Scientist: What is the target, and where does the binder sit on it?

Colleague: It is the bacterial flagellar protein FlbD, possibly just one domain of it. The binder, a nanobody, sits across several strands and their adjoining loops. Structures and binding outcomes alike are computer predictions, with nothing measured.

Scientist: The target sequence is MIELTRIDDSKLMLNAELIKWLEGMPRTTTITLVTENKLMVKETVTEIVRKVVDYKRLVNIYQQESNLENQVTDAIDAIKE

The starting nanobody, numbered sequentially along its chain, is QVQLAESGGGLVQAGGSLRLSCAASGRTSSIVYIGWFRQAPGKERDFVAGINLLDDYIYYADSVKGRFTITRDNYKNTLYLQMDSLKPEDTAVYYCKGMVYNSGTGLVTEVWGQGTLVTVSS

Predicted complex (target, then binder):
Amino acid sequence: MIELTRIDDSKLMLNAELIKWLEGMPRTTTITLVTENKLMVKETVTEIVRKVVDYKRLVNIYQQESNLENQVTDAIDAIKE
Amino acid sequence: QVQLAESGGGLVQAGGSLRLSCAASGRTSSIVYIGWFRQAPGKERDFVAGINLLDDYIYYADSVKGRFTITRDNYKNTLYLQMDSLKPEDTAVYYCKGMVYNSGTGLVTEVWGQGTLVTVSS
Repeated sequence: MIELTRIDDSKLMLNAELIKWLEGMPRTTTITLVTENKLMVKETVTEIVRKVVDYKRLVNIYQQESNLENQVTDAIDAIKE
Repeated sequence: QVQLAESGGGLVQAGGSLRLSCAASGRTSSIVYIGWFRQAPGKERDFVAGINLLDDYIYYADSVKGRFTITRDNYKNTLYLQMDSLKPEDTAVYYCKGMVYNSGTGLVTEVWGQGTLVTVSS
């Protein structure tokens, strides 16, 4: 989830995987979702991309930790034969 | 709920001037952006100029900066595009685009006019 600010100053938590594309303007960015719905936010294209990248890095760290836990469990089970 | 109608297109010689109008009707208080786009034959629709109605910030494409000017009449709900120093490459159908905000959903929708043809002869 990434936090964005609507044009009326309200906050929105958006699932970054729903973003289809971004269209930048000097003071706003229009986000088209995969559902074809559109949002207007105050963040720039660069700020949104950075938030998406930071989110994806966090998700990747979590997956690596889960994979290590499974590998340890599988190795333990193999020893018990 | 929001309709846009363009007018003012026509034929003009290079170096000449035209003024386009975009008249908005319906629930015009929900419009948060109005701008101009143009489409030459066989090409994609390109941004020309627009205004953010929340803070009156006006922006122009680099290709028209210094030659085109946005003005508006809030009483008539009309946006104008003054086009000066016209060039043959400005030839296109010009479309007015509005972005309409729904405060209940937080979403926006696009509204387009029918287009007005501008032809600039050399």

Each round is compared with the baseline, the best design so far. How is binding affected by L54E in the binder's CDR2 together with G106K in CDR3?

Colleague: Positively, by prediction, so both swaps enter the baseline. Position 54 gives up its hydrophobic contact with the target's I7. G106 only grazes the target's R6 and L39, whereas K106 lies against R6 and forms a salt bridge with D8. That charge pair is a plausible source of the gain, though the swaps come together.

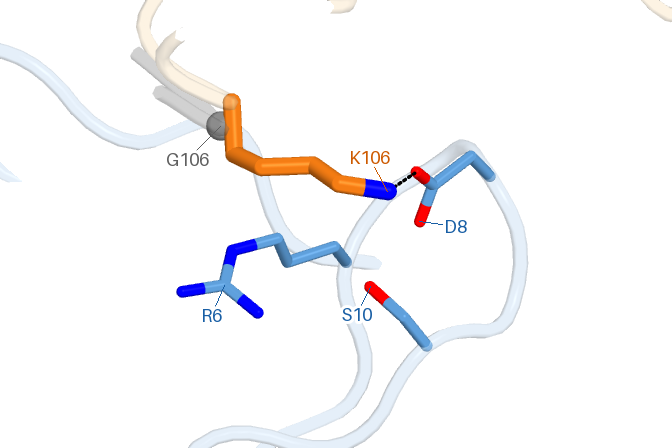
G106K beside the target's R6, D8 and S10, with the old side chain gray, the new one orange and target residues blue. Throughout, dashed lines are the polar contacts of just the one model drawn; a bond that most other predictions lack is treated as absent in the text.

Scientist: Does Y33T, in CDR1, favor or disfavor binding?

Colleague: It favors predicted binding and is kept. The tyrosine rests on the target's M25, while the smaller threonine just brushes M40, and the binder's E110 loses its salt bridge to the target's K38. These contacts don't explain the improvement.

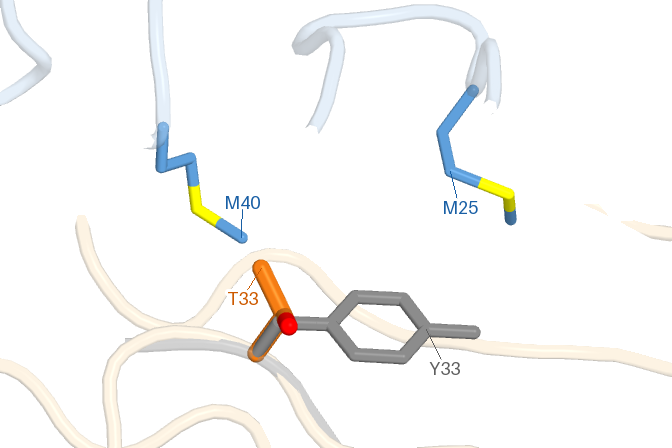
Y33T with the target's M25 and M40.

Scientist: Gain, loss or no change from Y57E in CDR2 with L107T in CDR3?

Colleague: A large predicted loss, so the baseline stays. Y57 normally lies against the target's P26 and R27, and L107 against N37 and L39. The variant can't be placed reliably, so its contacts are unknown. Both swaps remove nonpolar surface, which may be the trouble.

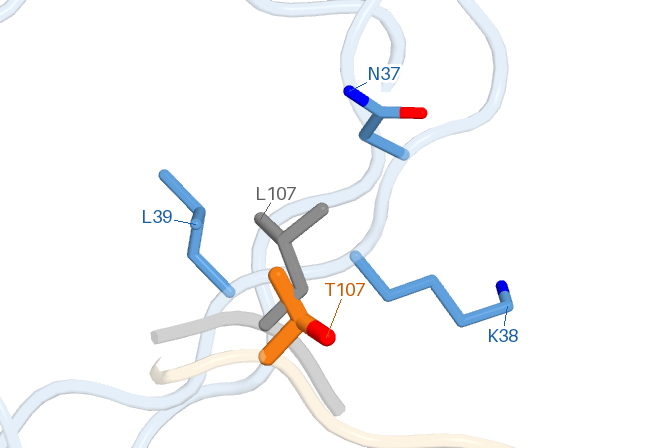
L107T with the target's N37, K38 and L39.

Scientist: Tell me whether N52D in CDR2 with E110D in CDR3 gains or loses affinity.

Colleague: It loses predicted affinity and is dropped. N52 skims the target's R27 and T28, and D52 skims only R27, forming no salt bridge. E110 touches the target's K38 but sits near the like-charged E23; the shorter D110 avoids E23 and pairs with K38. The binder's framework residue F47 also loses contact with the target's M25. The new charge pair looks helpful, so the cost may lie elsewhere.

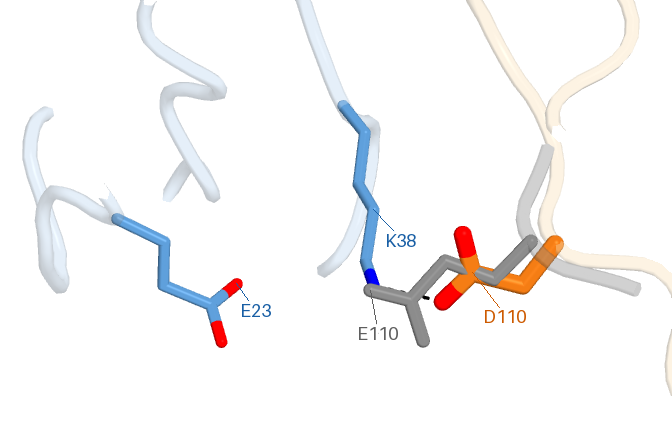
E110D with the target's E23 and K38.

Scientist: Can you tell me whether N52I alone improves or worsens binding?

Colleague: Neither; it looks neutral in the prediction and isn't kept. Isoleucine turns the asparagine's glancing contact into real packing against the target's R27, but apparently that is too little to matter.

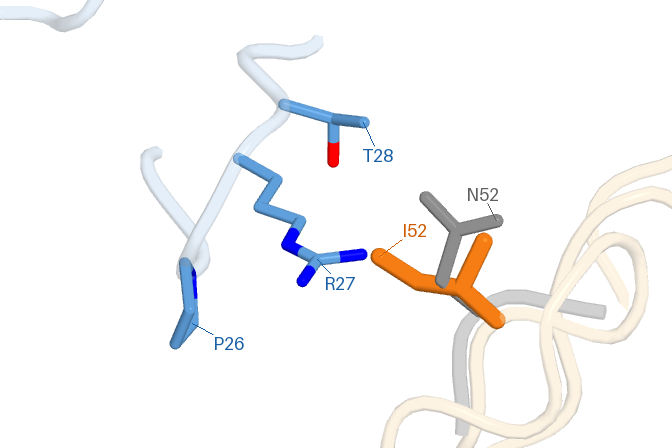
N52I with the target's P26, R27 and T28.

Scientist: Is K106Y with E110D likely to hurt the interaction?

Colleague: Yes, it is predicted to hurt, and the baseline stands. Tyrosine still leans on the target's R6 but has no charge for the salt bridge to D8, a likely cost. D110 pairs with K38 again. Elsewhere, the binder's M99 gains the target's T30, while its Y101 stops packing against D8 and its L107 leaves L39.

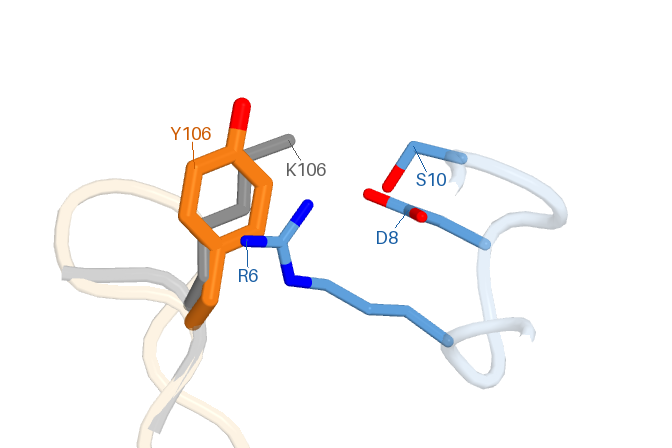
K106Y with the target's R6, D8 and S10.

Scientist: How is binding affected by E54L with D55E, both in CDR2?

Colleague: It isn't, really, as modelled, so neither is kept. Leucine restores packing against the target's I7, which E54 hardly reaches. E55 retains the salt bridge that D55 makes to R27 and adds some packing there. Unless the swaps cancel, position 54 seems tolerant and either acid serves at 55.

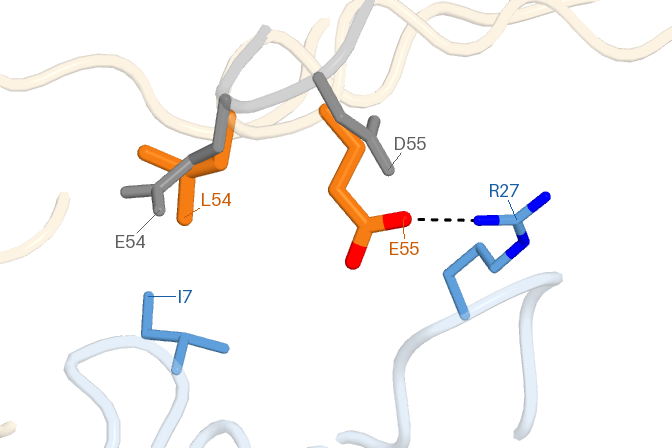
D55E and E54L with the target's I7 and R27.

Scientist: Comment on whether K106H with E110D favors or disfavors binding.

Colleague: It disfavors predicted binding and is set aside. Histidine stays against the target's R6, but being mostly uncharged, it offers D8 a hydrogen bond in place of the salt bridge. D110 pairs with K38, and the binder's F47 loses M25. As with tyrosine, the missing positive charge is a reasonable suspect.

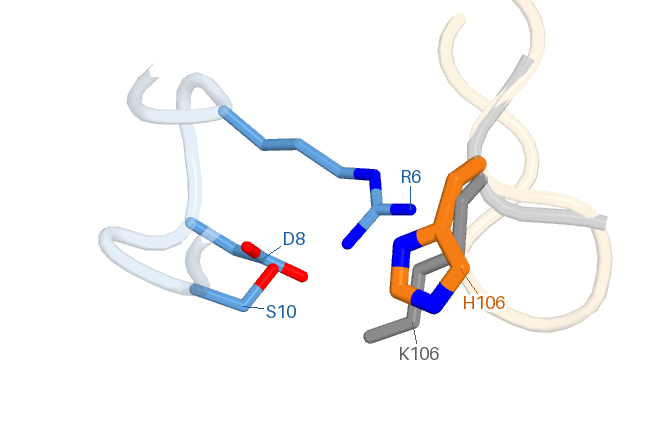
K106H with the target's R6, D8 and S10.

Scientist: Gain, loss or no change from Y57R in CDR2 with Y101F in CDR3?

Colleague: A predicted loss, leaving the baseline as it is. R57 still touches the target's R27, but loses P26 and puts two positive charges side by side. F101 keeps the tyrosine's packing against the target's I7 and D8, yet lacks the hydroxyl to hydrogen-bond with D8. The binder's F47 and Y59 also lose M25. Either swap could be responsible.

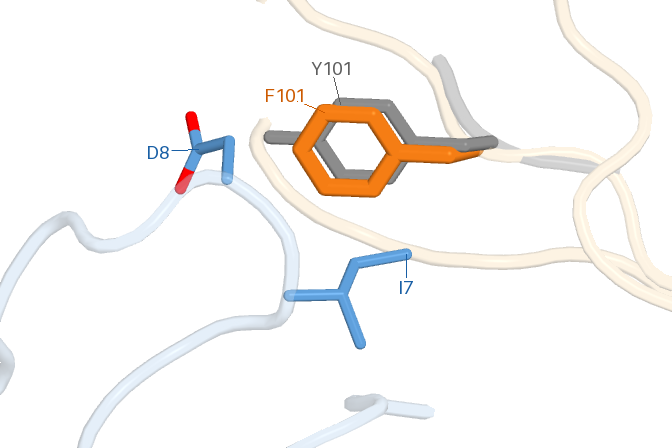
Y101F with the target's I7 and D8.

Scientist: Does the variant with S103G and E110D, both in CDR3, gain or lose affinity?

Colleague: It loses a great deal of predicted affinity and is discarded. No dependable binding arrangement emerges. S103 has no lasting target contact to lose, and E110D has been accommodated beside K38 before, so contacts don't explain this. Glycine might make the loop too flexible, but that is a guess.

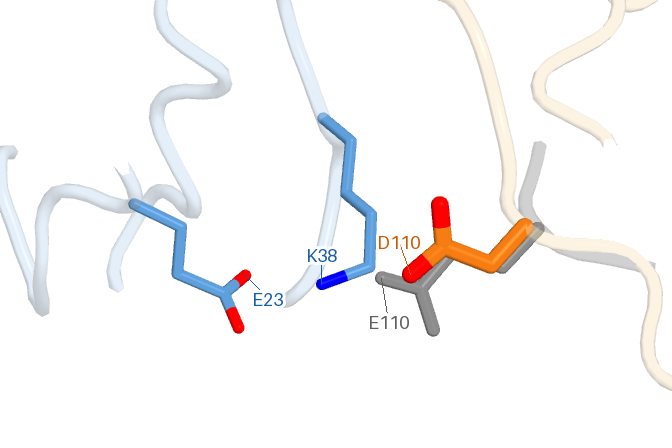
E110D with the target's E23 and K38, the variant overlaid on the baseline's pose.

Scientist: Does D55S with K106R improve or worsen binding?

Colleague: It worsens predicted binding sharply, so both are dropped. Serine gives up the salt bridge to the target's R27 and scarcely reaches it. R106 stays positive, but hydrogen-bonds to the target's S10 instead of pairing with D8, and lies against the like-charged R6. Losing both charge pairs probably explains the drop, and positive charge alone doesn't secure the link to D8.

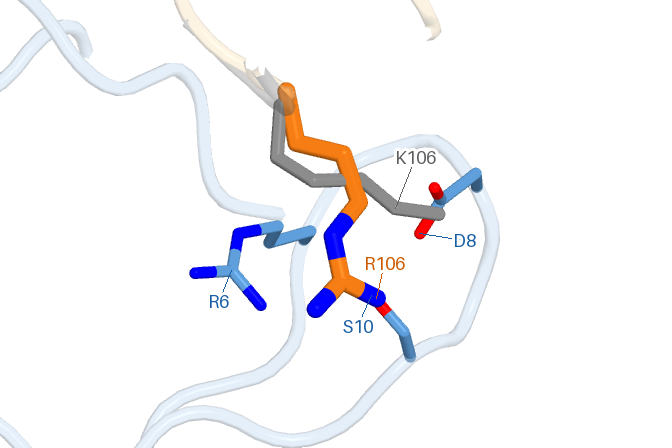
K106R with the target's R6, D8 and S10.

Scientist: Would Y101F with E110W be likely to hurt the interaction?

Colleague: Yes, badly, according to the prediction, and neither is kept. The variant has no trustworthy placement, so I can only reason from the baseline. Phenylalanine removes the hydroxyl that bonds to the target's D8, and tryptophan puts a bulky neutral ring where an acid faces K38. Their shares can't be separated.

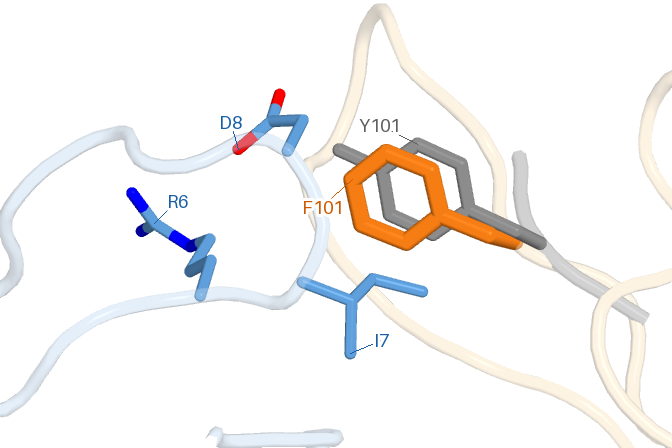
Y101F with the target's R6, I7 and D8.

Scientist: How is binding affected by N52W with Y59W, both in CDR2?

Colleague: Positively, as modelled, and this becomes the baseline. Where N52 only skims the target's R27 and T28, W52 presses against both and reaches M40. W59 covers the target's M25 and P26, as the tyrosine does. The binder's T33 gains M25 while its F47 loses it. The broad rings plausibly bury more surface than the small gain seen with isoleucine at 52, though neither tryptophan is tested alone.

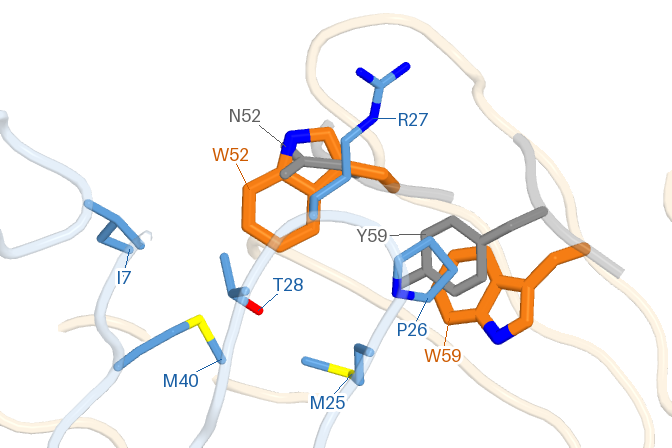
N52W and Y59W with the target's I7, M25, P26, R27, T28 and M40.

Scientist: Does S103R, in CDR3, favor or disfavor binding?

Colleague: It does neither in the prediction, so the baseline is unchanged. Serine has no consistent target contact, and arginine only brushes the target's D8. The charges are complementary, but no salt bridge forms.

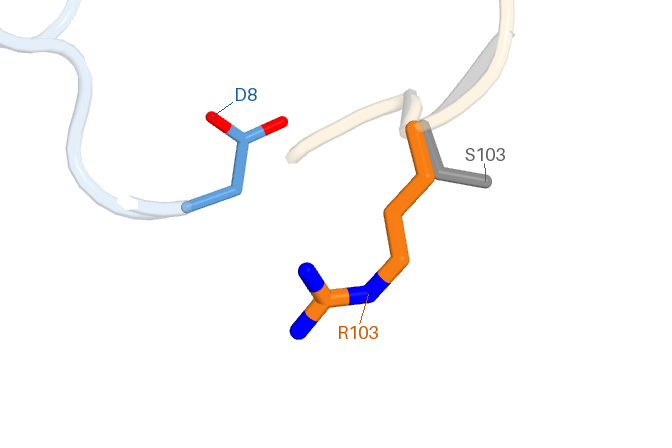
S103R with the target's D8.

Scientist: Gain, loss or no change from S103R with E110D?

Colleague: A predicted gain, and both join the baseline. R103 again just grazes the target's D8. D110 forms a salt bridge with K38, without the glutamate's closeness to E23. The binder's W52 also gains the target's I7, and its M99 gains M25 and T30. Since S103R alone is neutral, E110D appears to make the difference here, though it may need R103 or the tryptophans. Its earlier losses all involve other partner swaps.

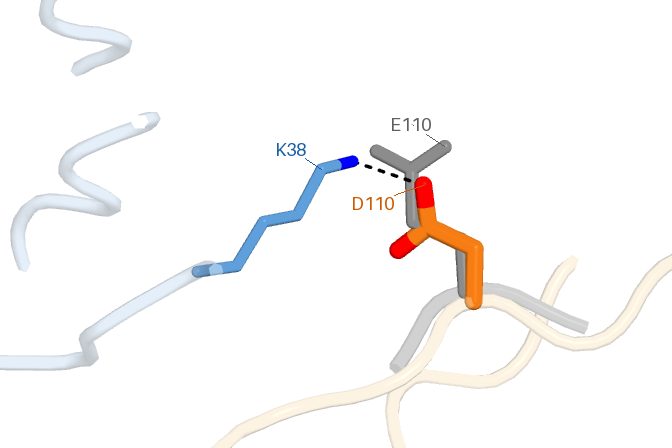
E110D with the target's K38.

Scientist: Tell me whether W52N with W59Y gains or loses affinity.

Colleague: It loses predicted affinity heavily, so the tryptophans stay. N52 no longer reaches the target's I7 or M40 and has only light contact with R27 and T28. Y59 still covers M25 and P26. The binder's M99 loses M25, while its L107 regains L39. This supports the pair's value, and the contacts point more toward W52 without proving it.

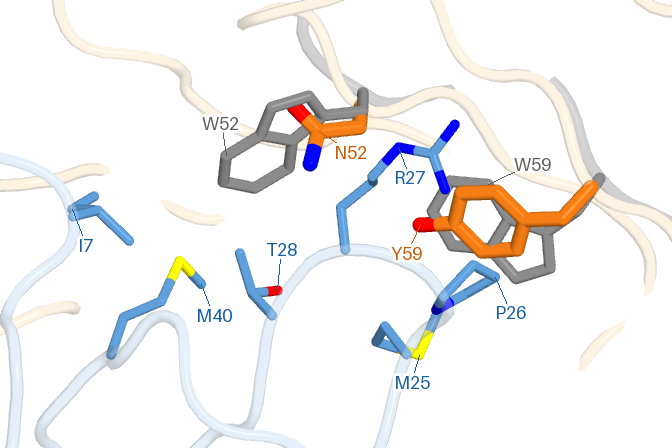
W52N and W59Y with the target's I7, M25, P26, R27, T28 and M40.

Scientist: Which design is best overall?

Colleague: The one carrying Y33T, N52W, L54E, Y59W, S103R, G106K and E110D. Its predicted binding is far better than the start's, with moderate confidence in the interface. Its sequence is QVQLAESGGGLVQAGGSLRLSCAASGRTSSIVTIGWFRQAPGKERDFVAGIWLEDDYIWYADSVKGRFTITRDNYKNTLYLQMDSLKPEDTAVYYCKGMVYNRGTKLVTDVWGQGTLVTVSS

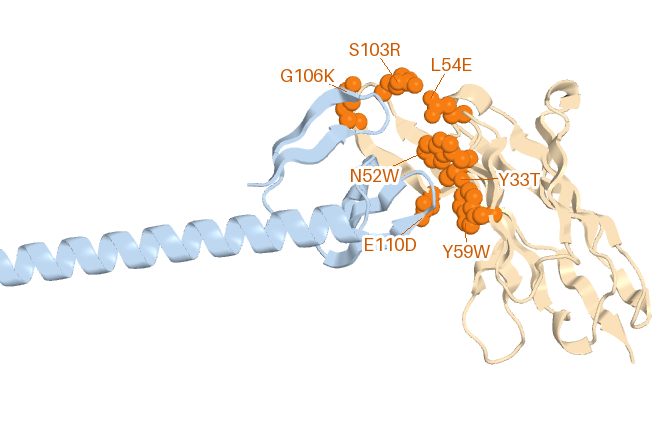
The whole final complex, with the target pale blue, the binder pale orange and side chains that differ from the start as orange spheres.

Scientist: So what does this target want from a binder?

Colleague: The predictions favor broad packing combined with well-placed charges. In the binder's CDR2, that means tryptophans at 52 and 59 and tyrosine at 57, covering the target's I7, M25 through T28, and M40. Binder residues V32 and M99 add hydrophobic contact, and a small threonine is preferred to tyrosine at 33.

For polar contacts, they favor an acid at binder position 55 facing the target's R27, lysine at 106 and tyrosine at 101 engaging D8, and, in this final setting, aspartate at 110 facing K38. The binder's L107 rests against the target's N37, and its V108 makes a backbone hydrogen bond with K38. Position 54 looks tolerant.

They argue against shrinking the tryptophan pair, replacing K106 or putting a charge at 57. Variants that remove the acid at 55 or 110, the hydroxyl at 101 or the leucine at 107, or that put glycine at 103, also fare poorly. Those warnings all come from paired swaps, so blame for any single one remains an inference.